# Fitting a nanobody to the ribosomal protease Prp

How can a binder grip a surface where hydrophobic side chains lie among charged ones? Covering the former releases water, but burying the latter is costly unless they find polar partners. A nanobody faces this problem on the β-strands of the ribosomal processing cysteine protease Prp, from the Terrabacteria group.

Target sequence: MTKAVFRKKEGLYINFEVNGHASYADSGNDIVCAGISTAVIMSINLLDKLIPDLFEVIQDDAVGYICLKNIEYSKMSTYDISIVTKIIDNLIETLESIQANYQNHLKVKIEN

Starting nanobody: QVQLQESGGGLVQPGGSLRLSCAASGSISSFVRLGWYRQDPGKGRELVALILGDDYIYYAGSVKGRFTISRDNAKNTVYLEMSSLKPEDTAVYYCNAARLVNRRPEQDFWGQGTQVTVSS

The predicted pose of the binder on its target:
């Protein structure tokens, strides 16, 4: 079971954490974990291109853990903030689509 | 430079308990990874337990339910409470800590290790 938690405060994403997505999980789960990992890594790479050095990533592939936190919104233009929101919204929507098709493999939660 | 010093190892009988401590020479509240690894002679280091981020905890399958990792930021100390010890838990146990340097790459620190021997 992979868990993805997104935290929001006053309409802005504060952080997100995805755990339990080890790349060599049990037989039959590899495709779902690969899809989750790809979606998360792609989204982080897009954020790196848009707002380099304005957030932190904690990653441990051996235990299947990724956390993005400490987004420095005070250093962003209104345009950058709007695009960051769209990237994270798109990640959530992608993960929710995976969850809908693989309910025993992924749980997505948004907390305020 | 942060230094890590392990203590609490020793000889214990099967089924026994030990508490390992890892004292840091500086604040551990800034570390994004705190953990314990172990190594048998002639083998690589094996992950035992981790604290990642604020409070995500991971245990290796071989120790889950028997070992507990924790930290005390006020004492700058990481603990590994080991119970129901088995001969296969015999190893040198290493404390590991990491923090961000320019977001990436992480800066790793390792202790000197403490021997745990489980034998009748």
């Amino acid at each position: 079971m992979t868990k993805a938690v997104f935290r929001k405060k006053e309409g802005l994403y504060i952080n997100f954490e995805v755990n339990g997505h080890a790349s060599y999980a049990d037989s039959g789960n590899d495709i779902v974990c690969a899809g989750i990992s790809t979606a998360v890594i792609m989204s982080i790479n897009l954020l790196d291109k848009l707002i380099p050095d304005l957030f932190e990533v904690i990653q441990d592939d051996a235990v299947g853990y990724i956390c993005l936190k400490n987004i420095e919104y005070s250093k962003m233009s209104t345009y950058d903030i709007s695009i960051v929101t769209k990237i994270i919204d798109n990640l959530i929507e992608t993960l929710e689509s995976i969850q809908a098709n693989y309910q025993n493999h992924l749980k997505v939660k948004i907390e305020n | 430079q942060v230094q890590l010093q392990e203590s609490g190892g020793g000889l214990v009988q099967p089924g026994g308990s030990l508490r390992l401590s890892c004292a840091a020479s500086g604040s551990i509240s800034s570390f994004v990874r705190l953990g314990w690894y172990r190594q048998d002679p002639g083998k690589g280091r094996e992950l035992v337990a981790l604290i990642l981020g604020d409070d995500y905890i991971y245990y290796a399958g071989s120790v889950k339910g028997r070992f507990t990792i924790s930290r005390d930021n006020a004492k700058n100390t990481v603990y590994l409470e080991m119970s129901s010890l088995k001969p296969e838990d015999t190893a040198v146990y290493y404390c590991n800590a990491a923090r961000l340097v320019n977001r990436r790459p992480e800066q790793d620190f390792w202790g000197q290790g403490t021997q745990v021997t489980v034998s009748s």

All structures here are modelled, and each verdict on binding is a prediction from the modelled interface, not a measurement. Numbering is sequential along each chain, without an antibody scheme. Substitutions are always in the binder, and each round starts from the template, the best design so far.

## Round 1

L52 in CDR2 rests against target D60 and Y65. In CDR3, V101 has no steady partner and R103 grazes target F55 and V57. What do L52I, V101I and R103G do?

Result: The calculation disfavors them, and no reliable pose emerges. Isoleucine's different branching may fit poorly at 52, but the three effects cannot be separated.

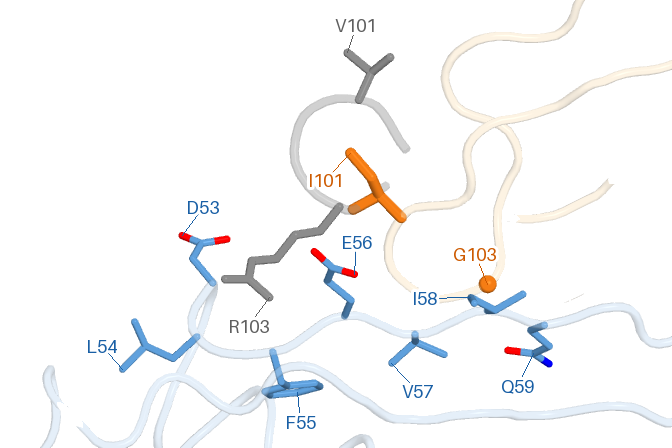
R103G and V101I near target F55, E56 and V57, with old side chains gray, new ones orange and target residues blue. The close-ups each come from a single predicted structure, whose polar contacts are dashed; only those that persist from model to model count as bonds in the text.

## Round 2

L52F and R103W put aromatic rings where leucine meets target D60 and Y65 and arginine brushes target F55 and V57. How does the design fare?

Result: It is a poorer predicted binder, with an uncertain placement. One or both rings may be too bulky.

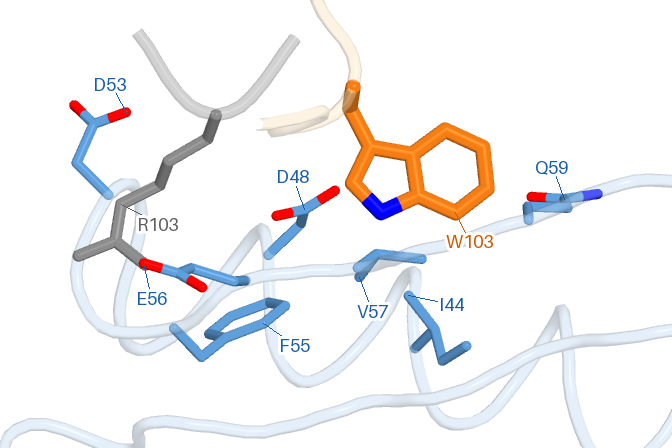
R103W beside target D53, F55 and V57.

## Round 3

In CDR1, V32 lies against target I58 and R33 forms a salt bridge with target D60. In CDR3, R104 has no lasting contact. What follows from V32W, R33K and R104K?

Result: The set is predicted to be damaging and yields no dependable pose. Tryptophan may crowd target I58, while lysine keeps the charge but lacks arginine's hydrogen-bonding geometry.

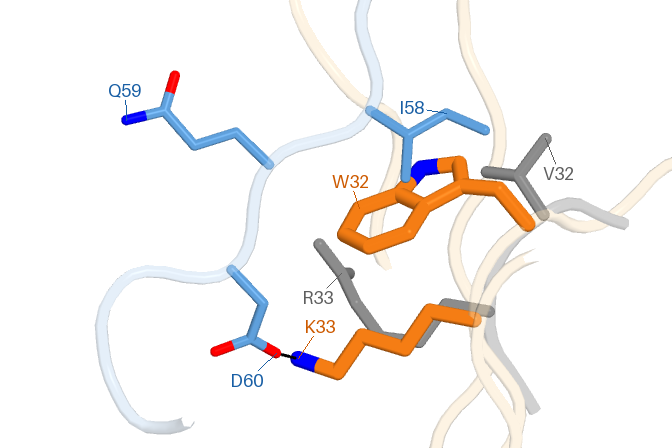
V32W and R33K with target I58, Q59 and D60.

## Round 4

Binder V32 contacts target I58, binder D54 pairs with target K69, and binder Y56 covers target N19 and Y65. How do V32F, D54H and Y56I compare?

Result: The variant underperforms in silico and cannot be placed with confidence. Removing both a negative charge and a packing ring is a plausible cause.

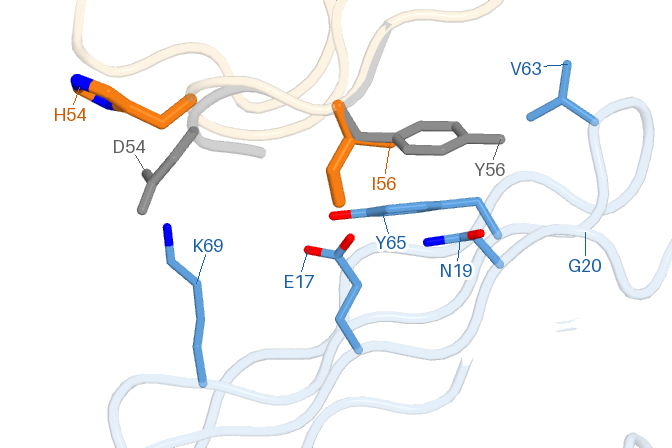
Y56I and D54H near target N19, Y65 and K69.

## Round 5

In CDR3, L100 skims target V57, R103 skims target F55 and V57, and E106 has no regular partner. What is the effect of L100F, R103Y and E106N?

Result: Predicted binding is poorer, and the pose is unresolved. The faint original contacts do not explain why.

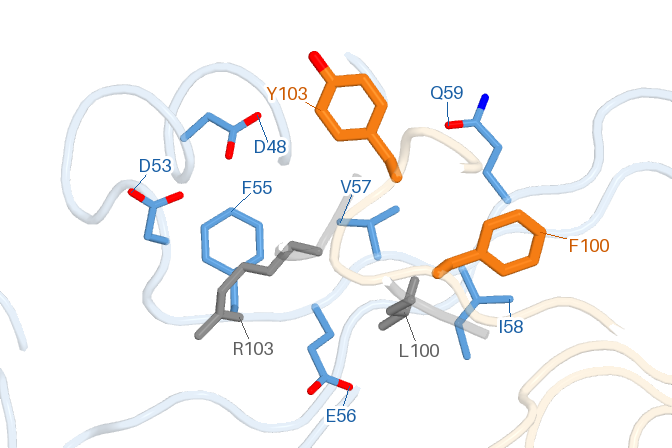
R103Y and L100F alongside target F55, E56 and V57.

## Round 6

Binder Y58 sits against target V63, and binder L100 just reaches target V57. What happens with Y58T and L100K?

Result: The pair is disfavored by the calculation, with no trustworthy pose. Threonine may be too short to cover target V63.

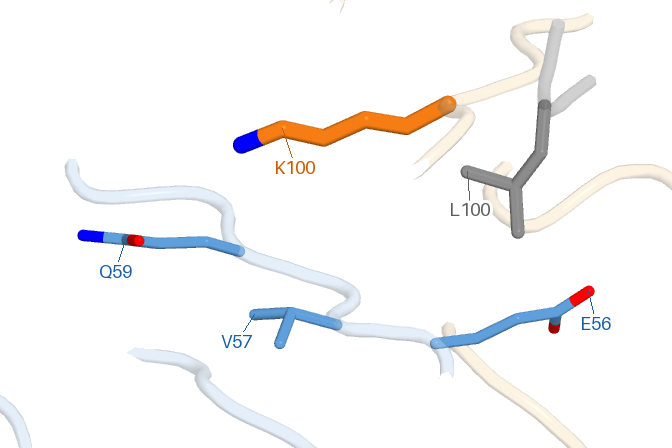
L100K near target E56, V57 and Q59.

## Round 7

L52F alters the residue lying on target D60 and Y65, while R104S and E106N neutralize two residues without steady contacts. How does this combination rank?

Result: It underperforms in silico, leaving the binding mode uncertain. Suspicion falls on L52F, shared with round 2, though neither round isolates it.

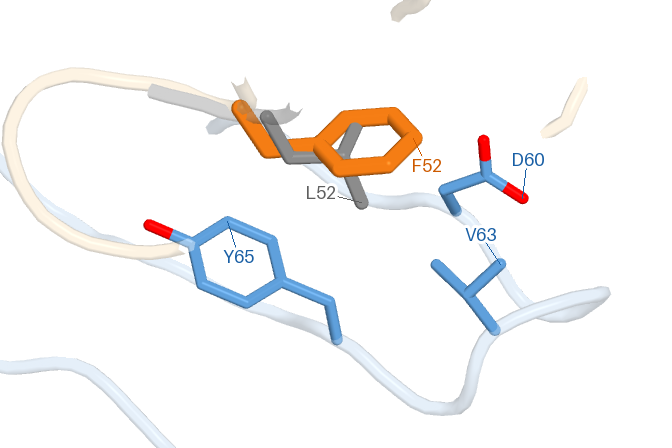
L52F among target D60, V63 and Y65.

## Round 8

V32I changes the partner of target I58, Y56R that of target N19 and Y65, and R103Y a light contact with target F55 and V57. What is the forecast?

Result: This is a poorer predicted binder, without a settled pose. Arginine may be an inadequate substitute for the flat ring of binder Y56.

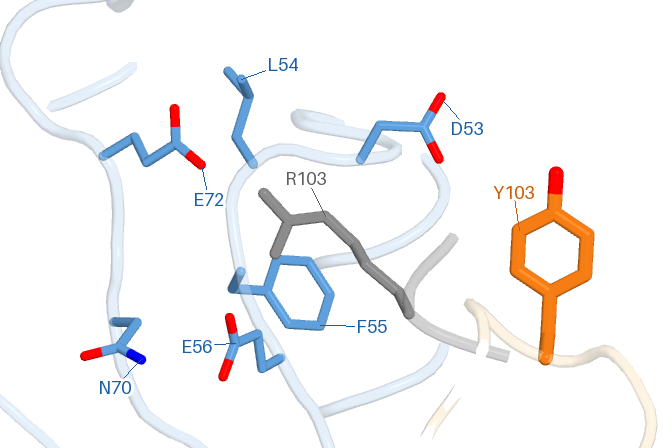
R103Y near target D53, F55 and E56.

## Round 9

Binder L52 and Y56 both touch target Y65, with further contacts to target D60 and N19, respectively. What do L52F and Y56R do together?

Result: They are predicted to be damaging, and no reliable contacts can be read. Packing around target Y65 is probably disturbed. The starting design remains the template.

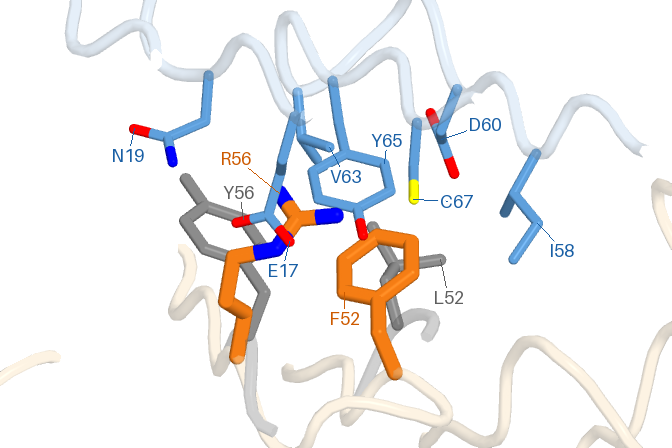
Y56R and L52F around target N19, D60 and Y65.

## Round 10

Binder G53 grazes target I58 and Y65, binder D54 forms a salt bridge with target K69, and binder R103 brushes target F55 and V57. What comes of G53N, D54E and R103G?

Result: The variant is a far better predicted binder and becomes the template. In a shifted pose, its N53 nestles against target I58, Y65 and K69 and hydrogen-bonds to the last two, while its E54 only grazes target K69. Binder G103 makes a backbone-to-backbone hydrogen bond with target Q59. Elsewhere, binder L100 gains target I58, and binder R104 gains packing with target Q59 and a salt bridge to target D61. This network likely outweighs the lost salt bridge. R103G also appeared in round 1, so its companions evidently matter.

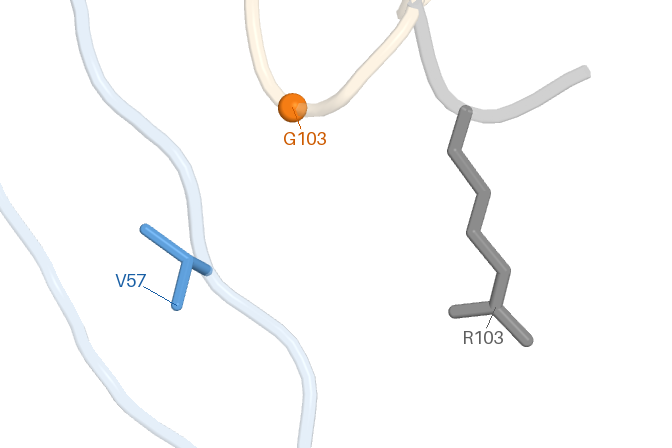
R103G beside target V57.

## Round 11

In the new template, L52 still meets target D60 and Y65, and binder Y58 meets target V63. How do L52F and Y58I fare?

Result: The calculation strongly disfavors them and finds no convincing pose. Crowding at 52 or loss of the ring at 58 could be responsible.

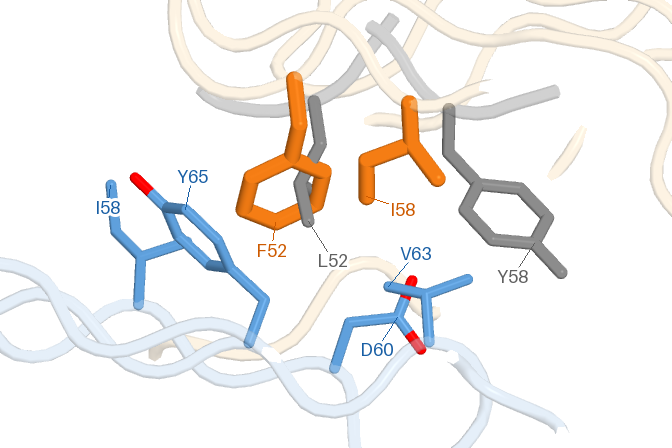
L52F and Y58I with target D60, V63 and Y65.

## Round 12

Binder Y56 covers target N19 and Y65, binder R104 engages target Q59 and D61, and binder P105 leans on target D60. What about Y56Q, R104Y and P105L?

Result: The design underperforms badly in silico, and its placement is uncertain. Losing the ring at 56 and the charge at 104 may weaken two loops' contacts at once.

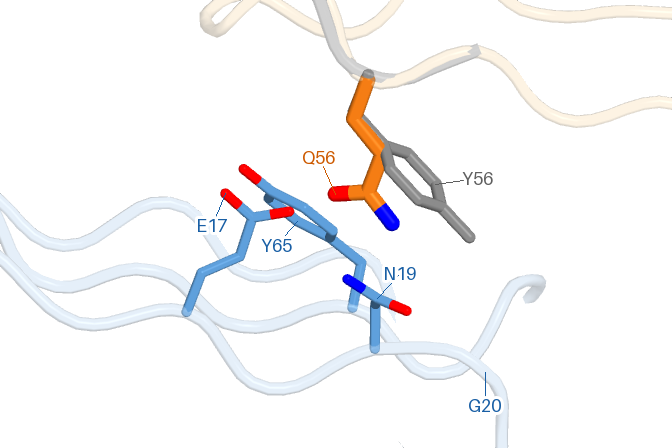
Y56Q near target E17, N19 and Y65.

## Round 13

Binder P105 rests on target D60, while binder E106 has no steady partner. What do P105E and E106M change?

Result: The pair is predicted to be advantageous and enters the template. The new E105 makes no lasting contact, and M106 only skims target I58 and Q59. Binder G103 switches its backbone hydrogen bond from target Q59 to V57, binder R104 leaves target Q59 and D61 for V57, and binder L100 adds target E56. The benefit seems indirect, perhaps because removing proline lets CDR3 settle differently along the strand.

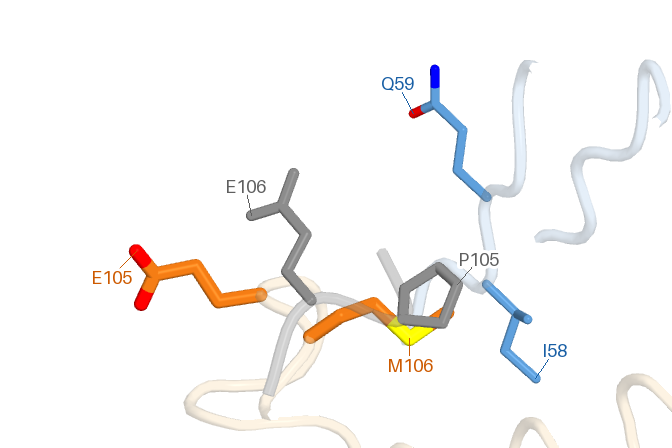
P105E and E106M near target I58 and Q59.

## Round 14

Binder R33 pairs with target D60, binder L52 contacts target D60 and Y65, and binder L100 lies on target E56 and I58. What follows from R33K, L52W and L100R?

Result: A much poorer predicted binder emerges, with no dependable pose. Arginine might complement target E56, but any such attraction is apparently outweighed, possibly by disrupted packing.

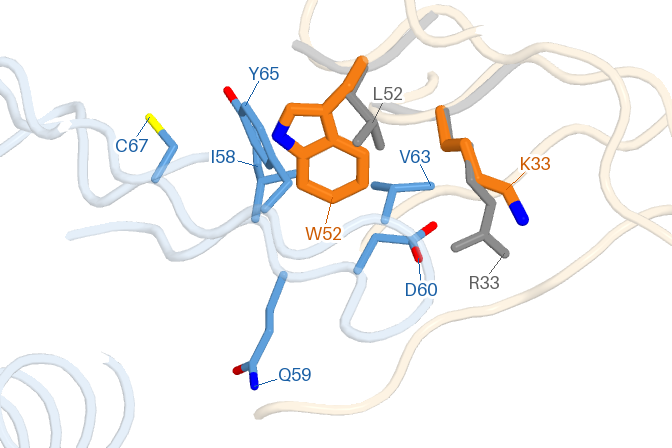
L52W and R33K beside target I58, D60 and Y65.

## Round 15

Binder V32 and N53 share target I58, with the asparagine also hydrogen-bonded to target Y65 and K69. Binder Y56 covers target N19 and Y65. How do V32A, N53R and Y56S perform?

Result: They are predicted to be severely damaging, and the pose is unresolved. Alanine and serine probably leave gaps, while arginine is unlikely to reproduce the short amide's bonds.

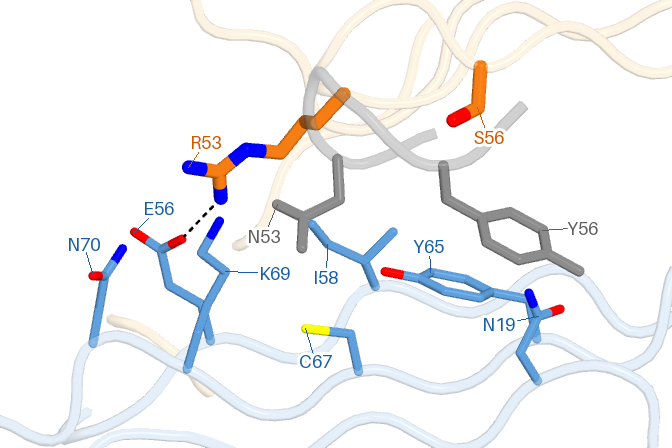
N53R and Y56S with target N19, I58, Y65 and K69.

## Round 16

Binder L50 and Y58 both contact target V63, and binder G103 bonds to the backbone of target V57. What is the effect of L50V, Y58F and G103N?

Result: The variant outperforms the template in silico and replaces it. Its N103 keeps the backbone bond, adds a hydrogen bond to the backbone of target D53, and lies against target F55 and E56. Target V63 stays in contact with binder F58 and gains binder L52, though binder V50 hardly reaches it. The asparagine's added contacts are a likely contributor, but are not tested alone.

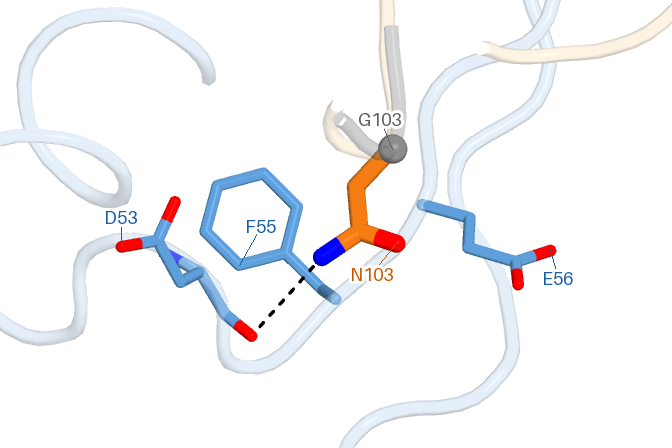
G103N beside target D53, F55 and E56.

## What the predictions favor

The best design comes from round 16 and is a far better predicted binder than the start, with a confidently modelled interface. It carries L50V, G53N, D54E, Y58F, R103N, P105E and E106M.

Final sequence: QVQLQESGGGLVQPGGSLRLSCAASGSISSFVRLGWYRQDPGKGRELVAVILNEDYIFYAGSVKGRFTISRDNAKNTVYLEMSSLKPEDTAVYYCNAARLVNNREMQDFWGQGTQVTVSS

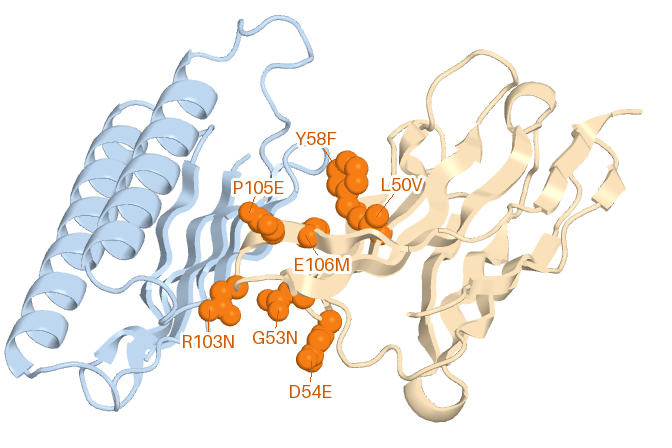
The whole final complex, with the target pale blue, the binder pale orange and side chains that differ from the start as orange spheres.

The predictions favor modest aliphatic side chains at binder positions 32, 52 and 100, covering target I58, V63 and Y65. Aromatic rings suit binder position 56, against target N19 and Y65, and position 58, against target V63, where the hydroxyl appears dispensable.

Polar contacts complete the fit. Binder R33 pairs with target D60, and binder N53 hydrogen-bonds to target Y65 and K69. Binder N103 bonds to the target backbone at D53 and V57, with binder R104 packed alongside. Salt bridges to target K69 and D61 appear expendable when other contacts replace them.

The calculations disfavor combinations that put large rings at binder positions 32 or 52, remove the rings at 56 or 58, swap R33 for lysine, or place a positive charge at 100. Because every round changes several residues, these cautions apply most securely to the combinations tried.